Interviewer: A phenylalanine sits among the leucines of this site, on an anti-sigma factor antagonist from Chloroflexota.

The target sequence is: MEVEVVNFKRSSIVNVKGRIDSSTSPELLRKFNTLIDDGTYRIVFNMNEVTFISSAGLRVLITTQKKCKRHNRGELVLSSVPENILAALDLAGFLPLFKIYTTDIEAVGNF

The starting minibinder, 88 residues long, is: GLINIKELVETPEELVLVGPKQMPPGIVKDLRKRLKEVAKEAGDKEFEKDDPKLKRILRKLLEIAKVLAKYFPIVKELIIDKVEALLN

Folding the sequences together gives this model.
Amino acid sequence: MEVEVVNFKRSSIVNVKGRIDSSTSPELLRKFNTLIDDGTYRIVFNMNEVTFISSAGLRVLITTQKKCKRHNRGELVLSSVPENILAALDLAGFLPLFKIYTTDIEAVGNF
Amino acid sequence: GLINIKELVETPEELVLVGPKQMPPGIVKDLRKRLKEVAKEAGDKEFEKDDPKLKRILRKLLEIAKVLAKYFPIVKELIIDKVEALLN
Repeated sequence: MEVEVVNFKRSSIVNVKGRIDSSTSPELLRKFNTLIDDGTYRIVFNMNEVTFISSAGLRVLITTQKKCKRHNRGELVLSSVPENILAALDLAGFLPLFKIYTTDIEAVGNF
Repeated sequence: GLINIKELVETPEELVLVGPKQMPPGIVKDLRKRLKEVAKEAGDKEFEKDDPKLKRILRKLLEIAKVLAKYFPIVKELIIDKVEALLN
């Protein structure tokens, strides 16, 4: 799993390539926590190159969303979500919990 | 061997905080009350496998999780299966 972070003045984009499972989820959570601890609460999770997400990965999304929304500071939104990942979100009951955009530009523009 | 249930208590709390609109308001209010009680009973401590207090907390979590799973099906894998394994 490869993670890249692009920081802007009031938001950040997190790009992930590969699998998000129980072995890789701790690193992803740490990256999100670092952003939040540094004062970034408006986060775009670009999932274009994510090939798989497990229940452990889905839990990371919930934990991160809770932290972003605390005190109405921001939110985690998703971009470029592949069909198989969208189906996993739907099966989990998580689809209504996240705003989903086609592109990072659209996501950032709607904060 | 000691058992830590912090994640099992936190996960349903996080779901209720993130997704209250996915549930009827009366259910949200009830789950928040029950989760607050469970979190207080669990504290930050670890438990022996056969601790009667652990068993009592796990049964309360199981009942909470069964309600929550009606709205978030992943709760079966995240909470219910794990709690049932610890109770057996």

How do they meet?

Designer: That phenylalanine, Phe94, forms a nonpolar patch with the target's Leu58, Ile62, Ala92 and Leu97, covered by the binder's Leu15, Val18, Phe72 and Ile74. The binder's first helix also passes the target's Arg59, Thr63 and Lys66, while its fourth meets Ser55. All structures and binding changes here are computed, not measured in a lab.

Interviewer: We compare each step with the reference, the best design so far. Is the binder pair Glu10→Asn and Tyr71→Phe beneficial, detrimental or neutral?

Designer: Beneficial, by prediction, and both mutations enter the reference. Glu10 in the first helix only grazes the target's Arg59, and Asn10 has no consistent partner. Position 71, in the third helix, brushes the target's Gly93 with either ring. These contacts don't explain the gain.

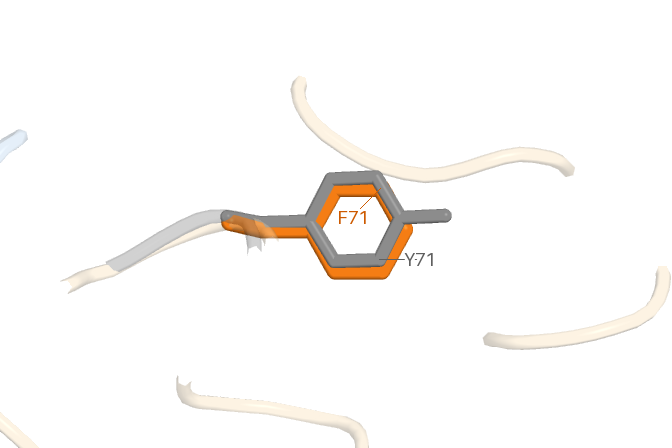
Tyr71→Phe, with the old side chain gray and the new one orange; target residues, blue in close-ups, are too distant to appear here. These views use one predicted model apiece and draw its polar contacts as dashes; the description keeps to bonds found in a majority of the models.

Interviewer: I'm considering ordering Glu77→Lys. Does it bind better or worse than the reference?

Designer: Worse; predicted binding drops, so Glu77 stays. From the fourth helix, it rests against the target's Ser55 and hydrogen-bonds to it, whereas lysine hardly reaches the serine. A carboxylate can accept a hydrogen bond from a hydroxyl and lysine's charged amine cannot, which may explain the loss.

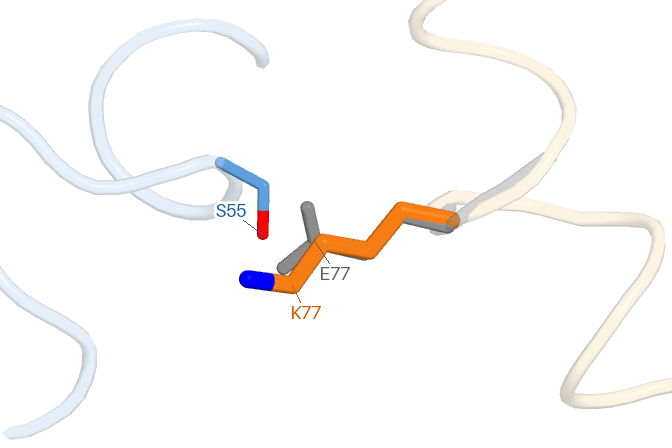
Glu77→Lys beside the target's Ser55.

Interviewer: Can I order Gln22→Lys without worrying about losing binding?

Designer: No, predicted binding falls sharply. Gln22 sits in a binder loop and lies against the target's Pro96 and Leu97. The lysine variant cannot be placed reliably on the target, so there are no new contacts to explain the fall.

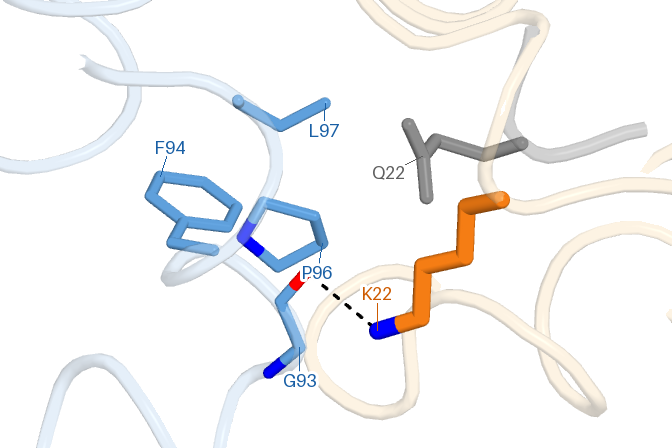
Gln22→Lys with the target's Gly93, Phe94, Pro96 and Leu97.

Interviewer: Does Leu15→Ile hurt or help?

Designer: It helps in the prediction, and Ile15 joins the reference. Leucine at this first-helix position touches the target's Ile62 and Phe94, while isoleucine keeps only Phe94. Branching closer to the backbone may fit the patch more comfortably, though the contacts alone don't show why.

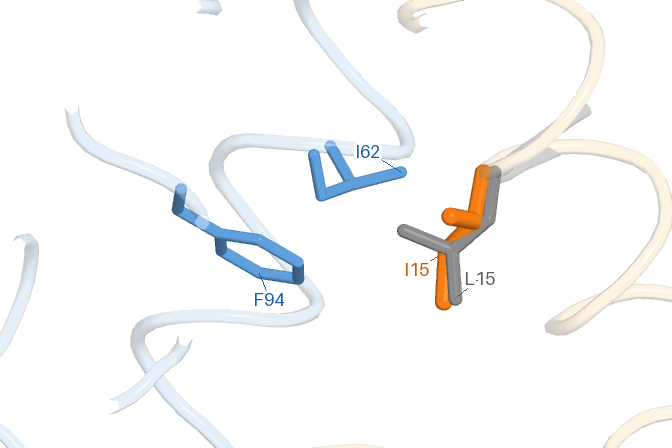
Leu15→Ile with the target's Ile62 and Phe94.

Interviewer: In what direction, if any, would Glu77→Ser move binding?

Designer: Steeply downward, as modelled. The hydrogen bond to the target's Ser55 disappears and only a glancing contact remains. Serine can hydrogen-bond but is probably too short here. Together with lysine, it suggests that this position needs both reach and a suitable acceptor.

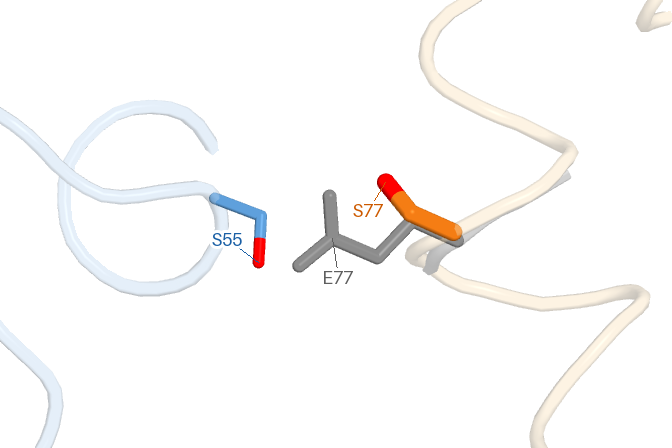
Glu77→Ser next to the target's Ser55.

Interviewer: What would Glu14→His with Leu78→His do to target engagement?

Designer: Much weaker engagement is predicted. In the reference, Glu14 on the first helix hydrogen-bonds to the target's Thr63 and lies along Lys66, and Leu78 on the fourth meets Ser55. The variant has no dependable bound arrangement, and I can't assign the loss to either histidine.

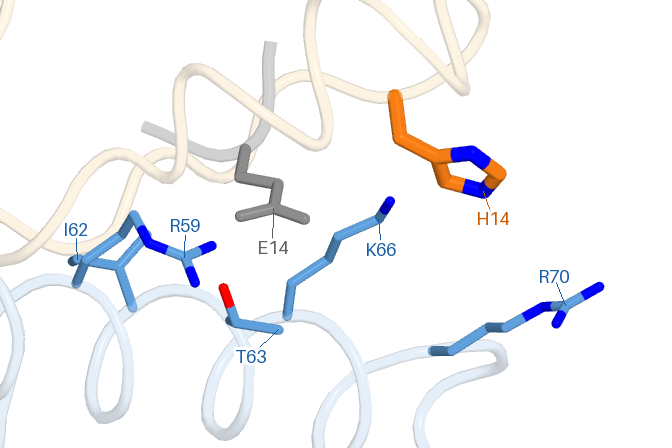
Glu14→His, overlaid on the earlier design's pose, with the target's Arg59, Ile62, Thr63, Lys66 and Arg70.

Interviewer: Which label fits the reversal Phe71→Tyr: beneficial, detrimental or neutral?

Designer: Neutral, by prediction, so the reference keeps Phe71. Either ring just skims the target's Gly93, and the hydroxyl seems to matter little. That hints that Asn10 supplied the earlier gain, although position 15 has changed since then.

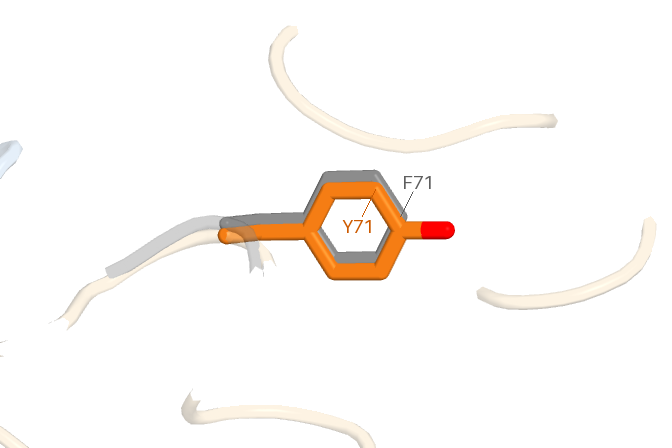
Phe71→Tyr, with no target residue near enough to be drawn.

Interviewer: Would a variant with Gln22→Phe and Pro73→Ile bind better or worse?

Designer: Far worse, according to the prediction. Gln22 normally meets the target's Pro96 and Leu97, and Pro73, at the start of the fourth helix, lightly touches Leu91, Ala92 and Gly93. The variant's placement is uncertain. Changing Gln22 alone can be costly, as lysine shows, but the proline's share is unknown.

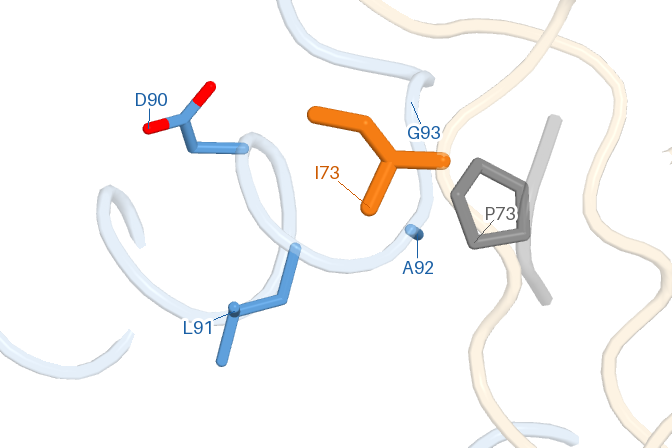
Pro73→Ile, overlaid on the earlier design's pose, with the target's Asp90, Leu91, Ala92 and Gly93.

Interviewer: Is Glu7→Arg safe to order without losing binding?

Designer: No, a large drop is expected. Glu7, in the first helix, forms a salt bridge with the target's Arg59. Arginine still contacts that residue but brings positive charges together, and the binder shifts on the target. Trading attraction for repulsion is the likely cause.

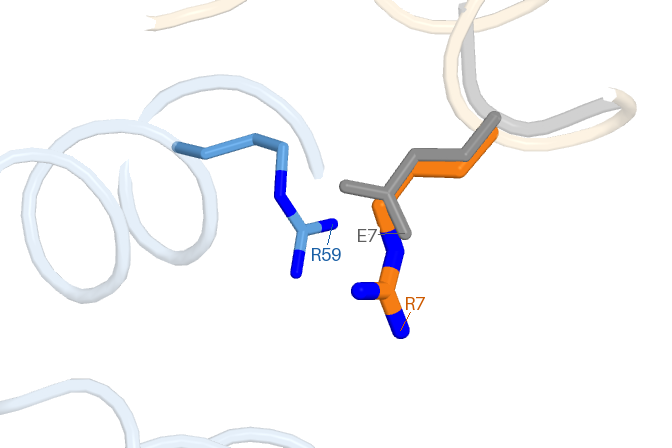
Glu7→Arg beside the target's Arg59.

Interviewer: Would Leu17→Asp hurt binding or help it?

Designer: It is predicted to help, and Asp17 is carried forward. Leucine at this first-helix position simply leans on the target's Lys66. Aspartate keeps that contact and adds a salt bridge, so the gain plausibly comes from matching the lysine's charge.

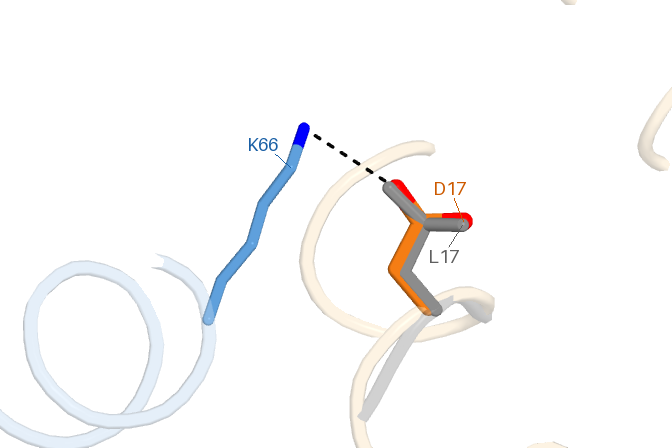
Leu17→Asp beside the target's Lys66.

Interviewer: Which way, if any, does Glu14→Asp move binding?

Designer: Upward, as computed, and Asp14 enters the reference. The shorter side chain gives up packing against the target's Thr63 but keeps the hydrogen bond, and its contact with Lys66 now includes a salt bridge. The charge is unchanged, so the benefit probably lies in where the carboxylate sits.

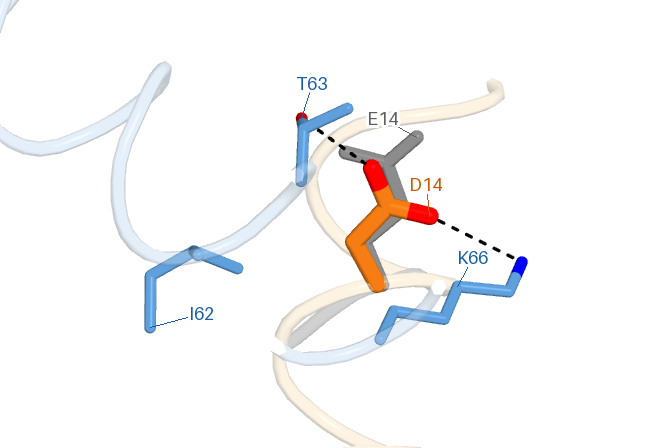
Glu14→Asp with the target's Ile62, Thr63 and Lys66.

Interviewer: What do you predict for engagement with Thr11→Glu and Ile74→Phe together?

Designer: Probably much weaker engagement. Thr11, in the first helix, rests on the target's Arg59. Ile74, in the fourth, nestles among Ser55, Leu58, Ala92 and Phe94, its backbone hydrogen-bonded to that of Ala92. A phenyl ring might crowd that space, but the variant has no trustworthy pose and neither mutation is isolated.

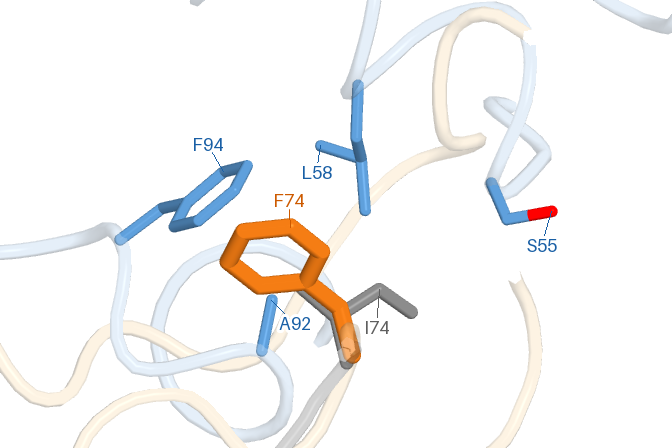
Ile74→Phe, overlaid on the earlier design's pose, with the target's Ser55, Leu58, Ala92 and Phe94.

Interviewer: Is Glu7→His beneficial, detrimental or neutral?

Designer: Detrimental, by prediction. Histidine makes a hydrogen bond to the target's Arg59 in place of glutamate's salt bridge and packing. Charge would account for the pattern here: the acid does best, mostly neutral histidine loses ground, and positive arginine loses much more.

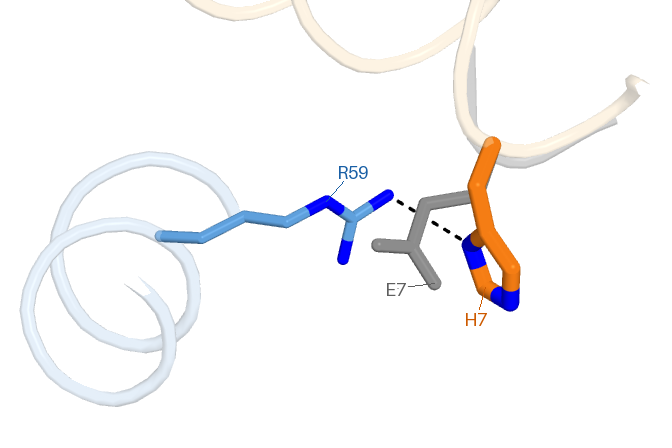
Glu7→His next to the target's Arg59.

Interviewer: Suppose I order Val18→Leu with Glu77→Gln. Better or worse than the reference?

Designer: Much worse in predicted binding. Leu18, in the first helix, meets the same target residues as valine: Ile62, Gln65, Lys66 and Leu97. Gln77 loses the hydrogen bond to the target's Ser55. Elsewhere, the binder's Phe72 gains contact with Gly93, but Thr11 leaves Arg59, Asp14 loses its hydrogen bond to Thr63, and Gln22 leaves Leu97. The larger leucine may wedge the helix away, or position 77 may need its charge; either could contribute.

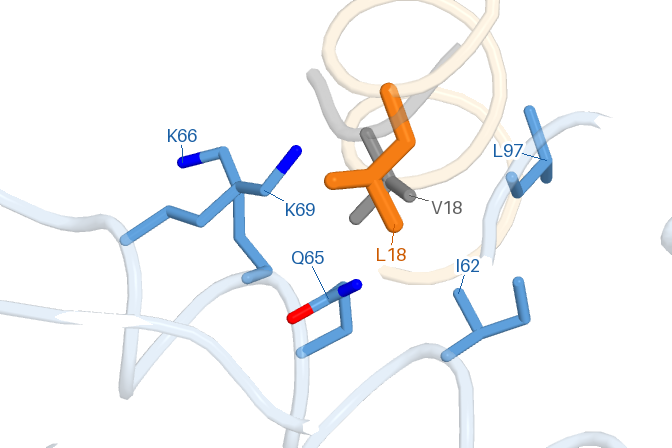
Val18→Leu with the target's Ile62, Gln65, Lys66, Lys69 and Leu97.

Interviewer: Can I order Ile15→Phe with Phe71→Tyr and expect to keep binding?

Designer: No, modelled binding drops heavily. Phe15 reaches the target's Ile62 as well as Phe94, and Tyr71 has no stable contact. Meanwhile the binder's Gln22 parts from Leu97, Phe72 parts from Phe94, and Ile74 loses its backbone bond to Ala92. Since Tyr71 alone is neutral in an earlier step, I suspect the bulk at 15 displaces its neighbours.

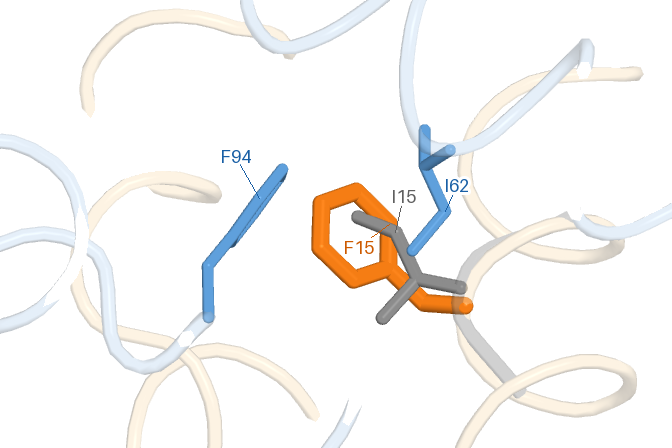
Ile15→Phe with the target's Ile62 and Phe94.

Interviewer: Does Phe72→Val help or hurt?

Designer: It hurts badly in the prediction. From a binder loop, Phe72 lays its ring against the target's Phe94 and Leu97, and with valine no reliable complex emerges. Valine is also nonpolar, so size or aromatic shape presumably matters here.

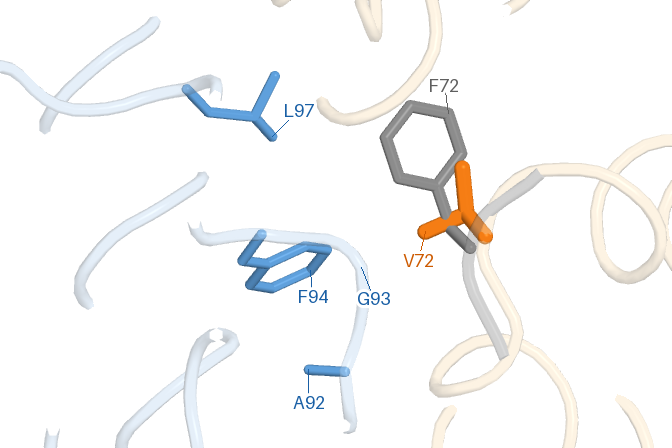
Phe72→Val, overlaid on the earlier design's pose, with the target's Ala92, Gly93, Phe94 and Leu97.

Interviewer: In what direction would Thr11→Gln plus Phe72→Gln take binding?

Designer: Far downward, as computed. These replace the binder's threonine against Arg59 and its ring against Phe94 and Leu97, and the resulting placement is uncertain. Losing the ring could be enough, judging from valine, but Gln11's contribution can't be separated.

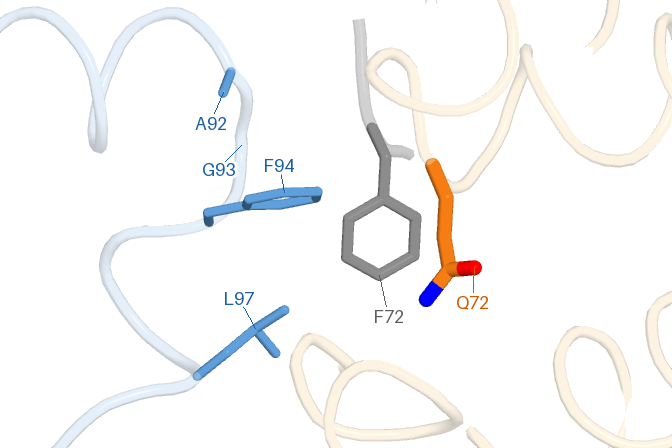
Phe72→Gln, overlaid on the earlier design's pose, with the target's Ala92, Gly93, Phe94 and Leu97.

Interviewer: What follows for engagement from Phe71→Tyr with Ile74→Leu?

Designer: Essentially no change is predicted, so the reference stands. Tyr71 still brushes the target's Gly93, and Leu74 keeps isoleucine's contacts, including the backbone bond to Ala92. The binder's Pro73 settles against Ala92 and its Leu78 against Arg59, without evident benefit. Position 74 appears to accept another aliphatic side chain of the same size.

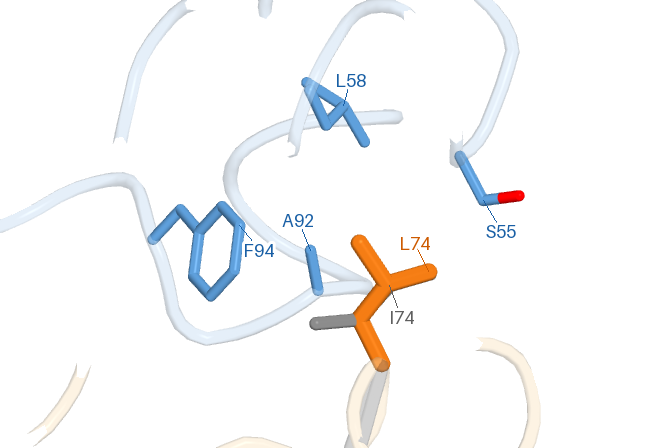
Ile74→Leu with the target's Ser55, Leu58, Ala92 and Phe94.

Interviewer: How would you label Gln22→Val: beneficial, detrimental or neutral?

Designer: Detrimental, in the prediction. Valine keeps contact with the target's Pro96 but loses Leu97. It may be too short, yet the longer lysine also does poorly, so glutamine's combination of reach and an uncharged polar tip may be what suits this spot.

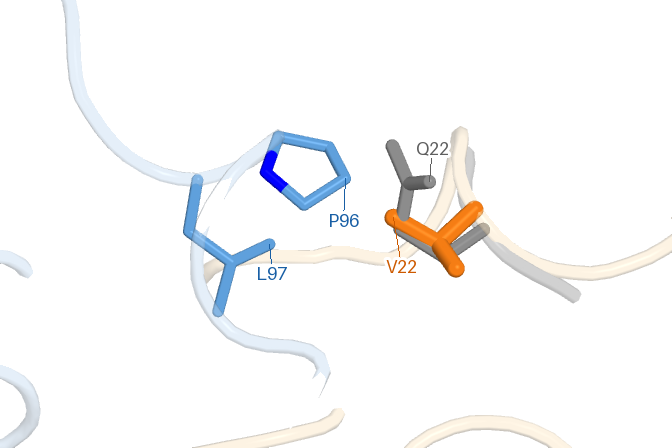
Gln22→Val with the target's Pro96 and Leu97.

Interviewer: Which design comes out best overall?

Designer: The one carrying Glu10→Asn, Glu14→Asp, Leu15→Ile, Leu17→Asp and Tyr71→Phe. Its predicted binding is far better than the starting design's, and its interface is modelled with confidence.

Its sequence is: GLINIKELVNTPEDIVDVGPKQMPPGIVKDLRKRLKEVAKEAGDKEFEKDDPKLKRILRKLLEIAKVLAKFFPIVKELIIDKVEALLN

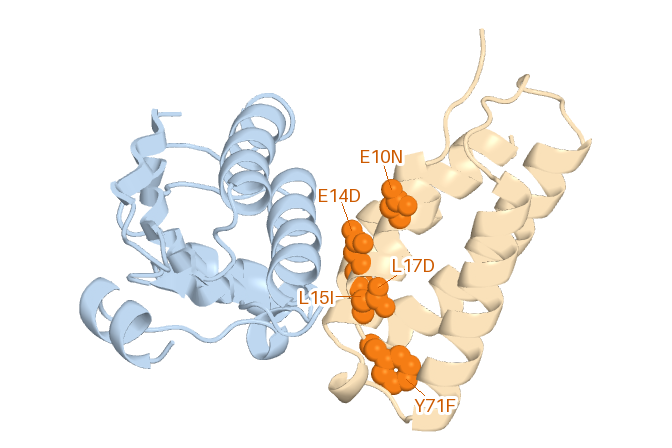
The whole final complex, with the target pale blue, the binder pale orange and the side chains that differ from the start as orange spheres.

Interviewer: So what does this target want from a binder?

Designer: The predictions favor acids along the first helix, facing the target's basic residues: Glu7 for Arg59, and Asp14 and Asp17 for Lys66, with Asp14 also hydrogen-bonding to Thr63. Over the patch around the target's Phe94, they favor closely fitted nonpolar side chains: isoleucine at 15, valine at 18, phenylalanine at 72, and isoleucine or leucine at 74, with its backbone bond to Ala92 intact. At the edges, they prefer the binder's Gln22 against Pro96 and Leu97, and its Glu77 bonded to Ser55, with Leu78 alongside. Position 71 takes either phenylalanine or tyrosine.

They disfavor a positive charge facing the target's Arg59, removing the ring at 72, and replacing Gln22 or Glu77. Extra bulk at 15, 18 or 74 also looks risky, though that evidence comes only from paired mutations.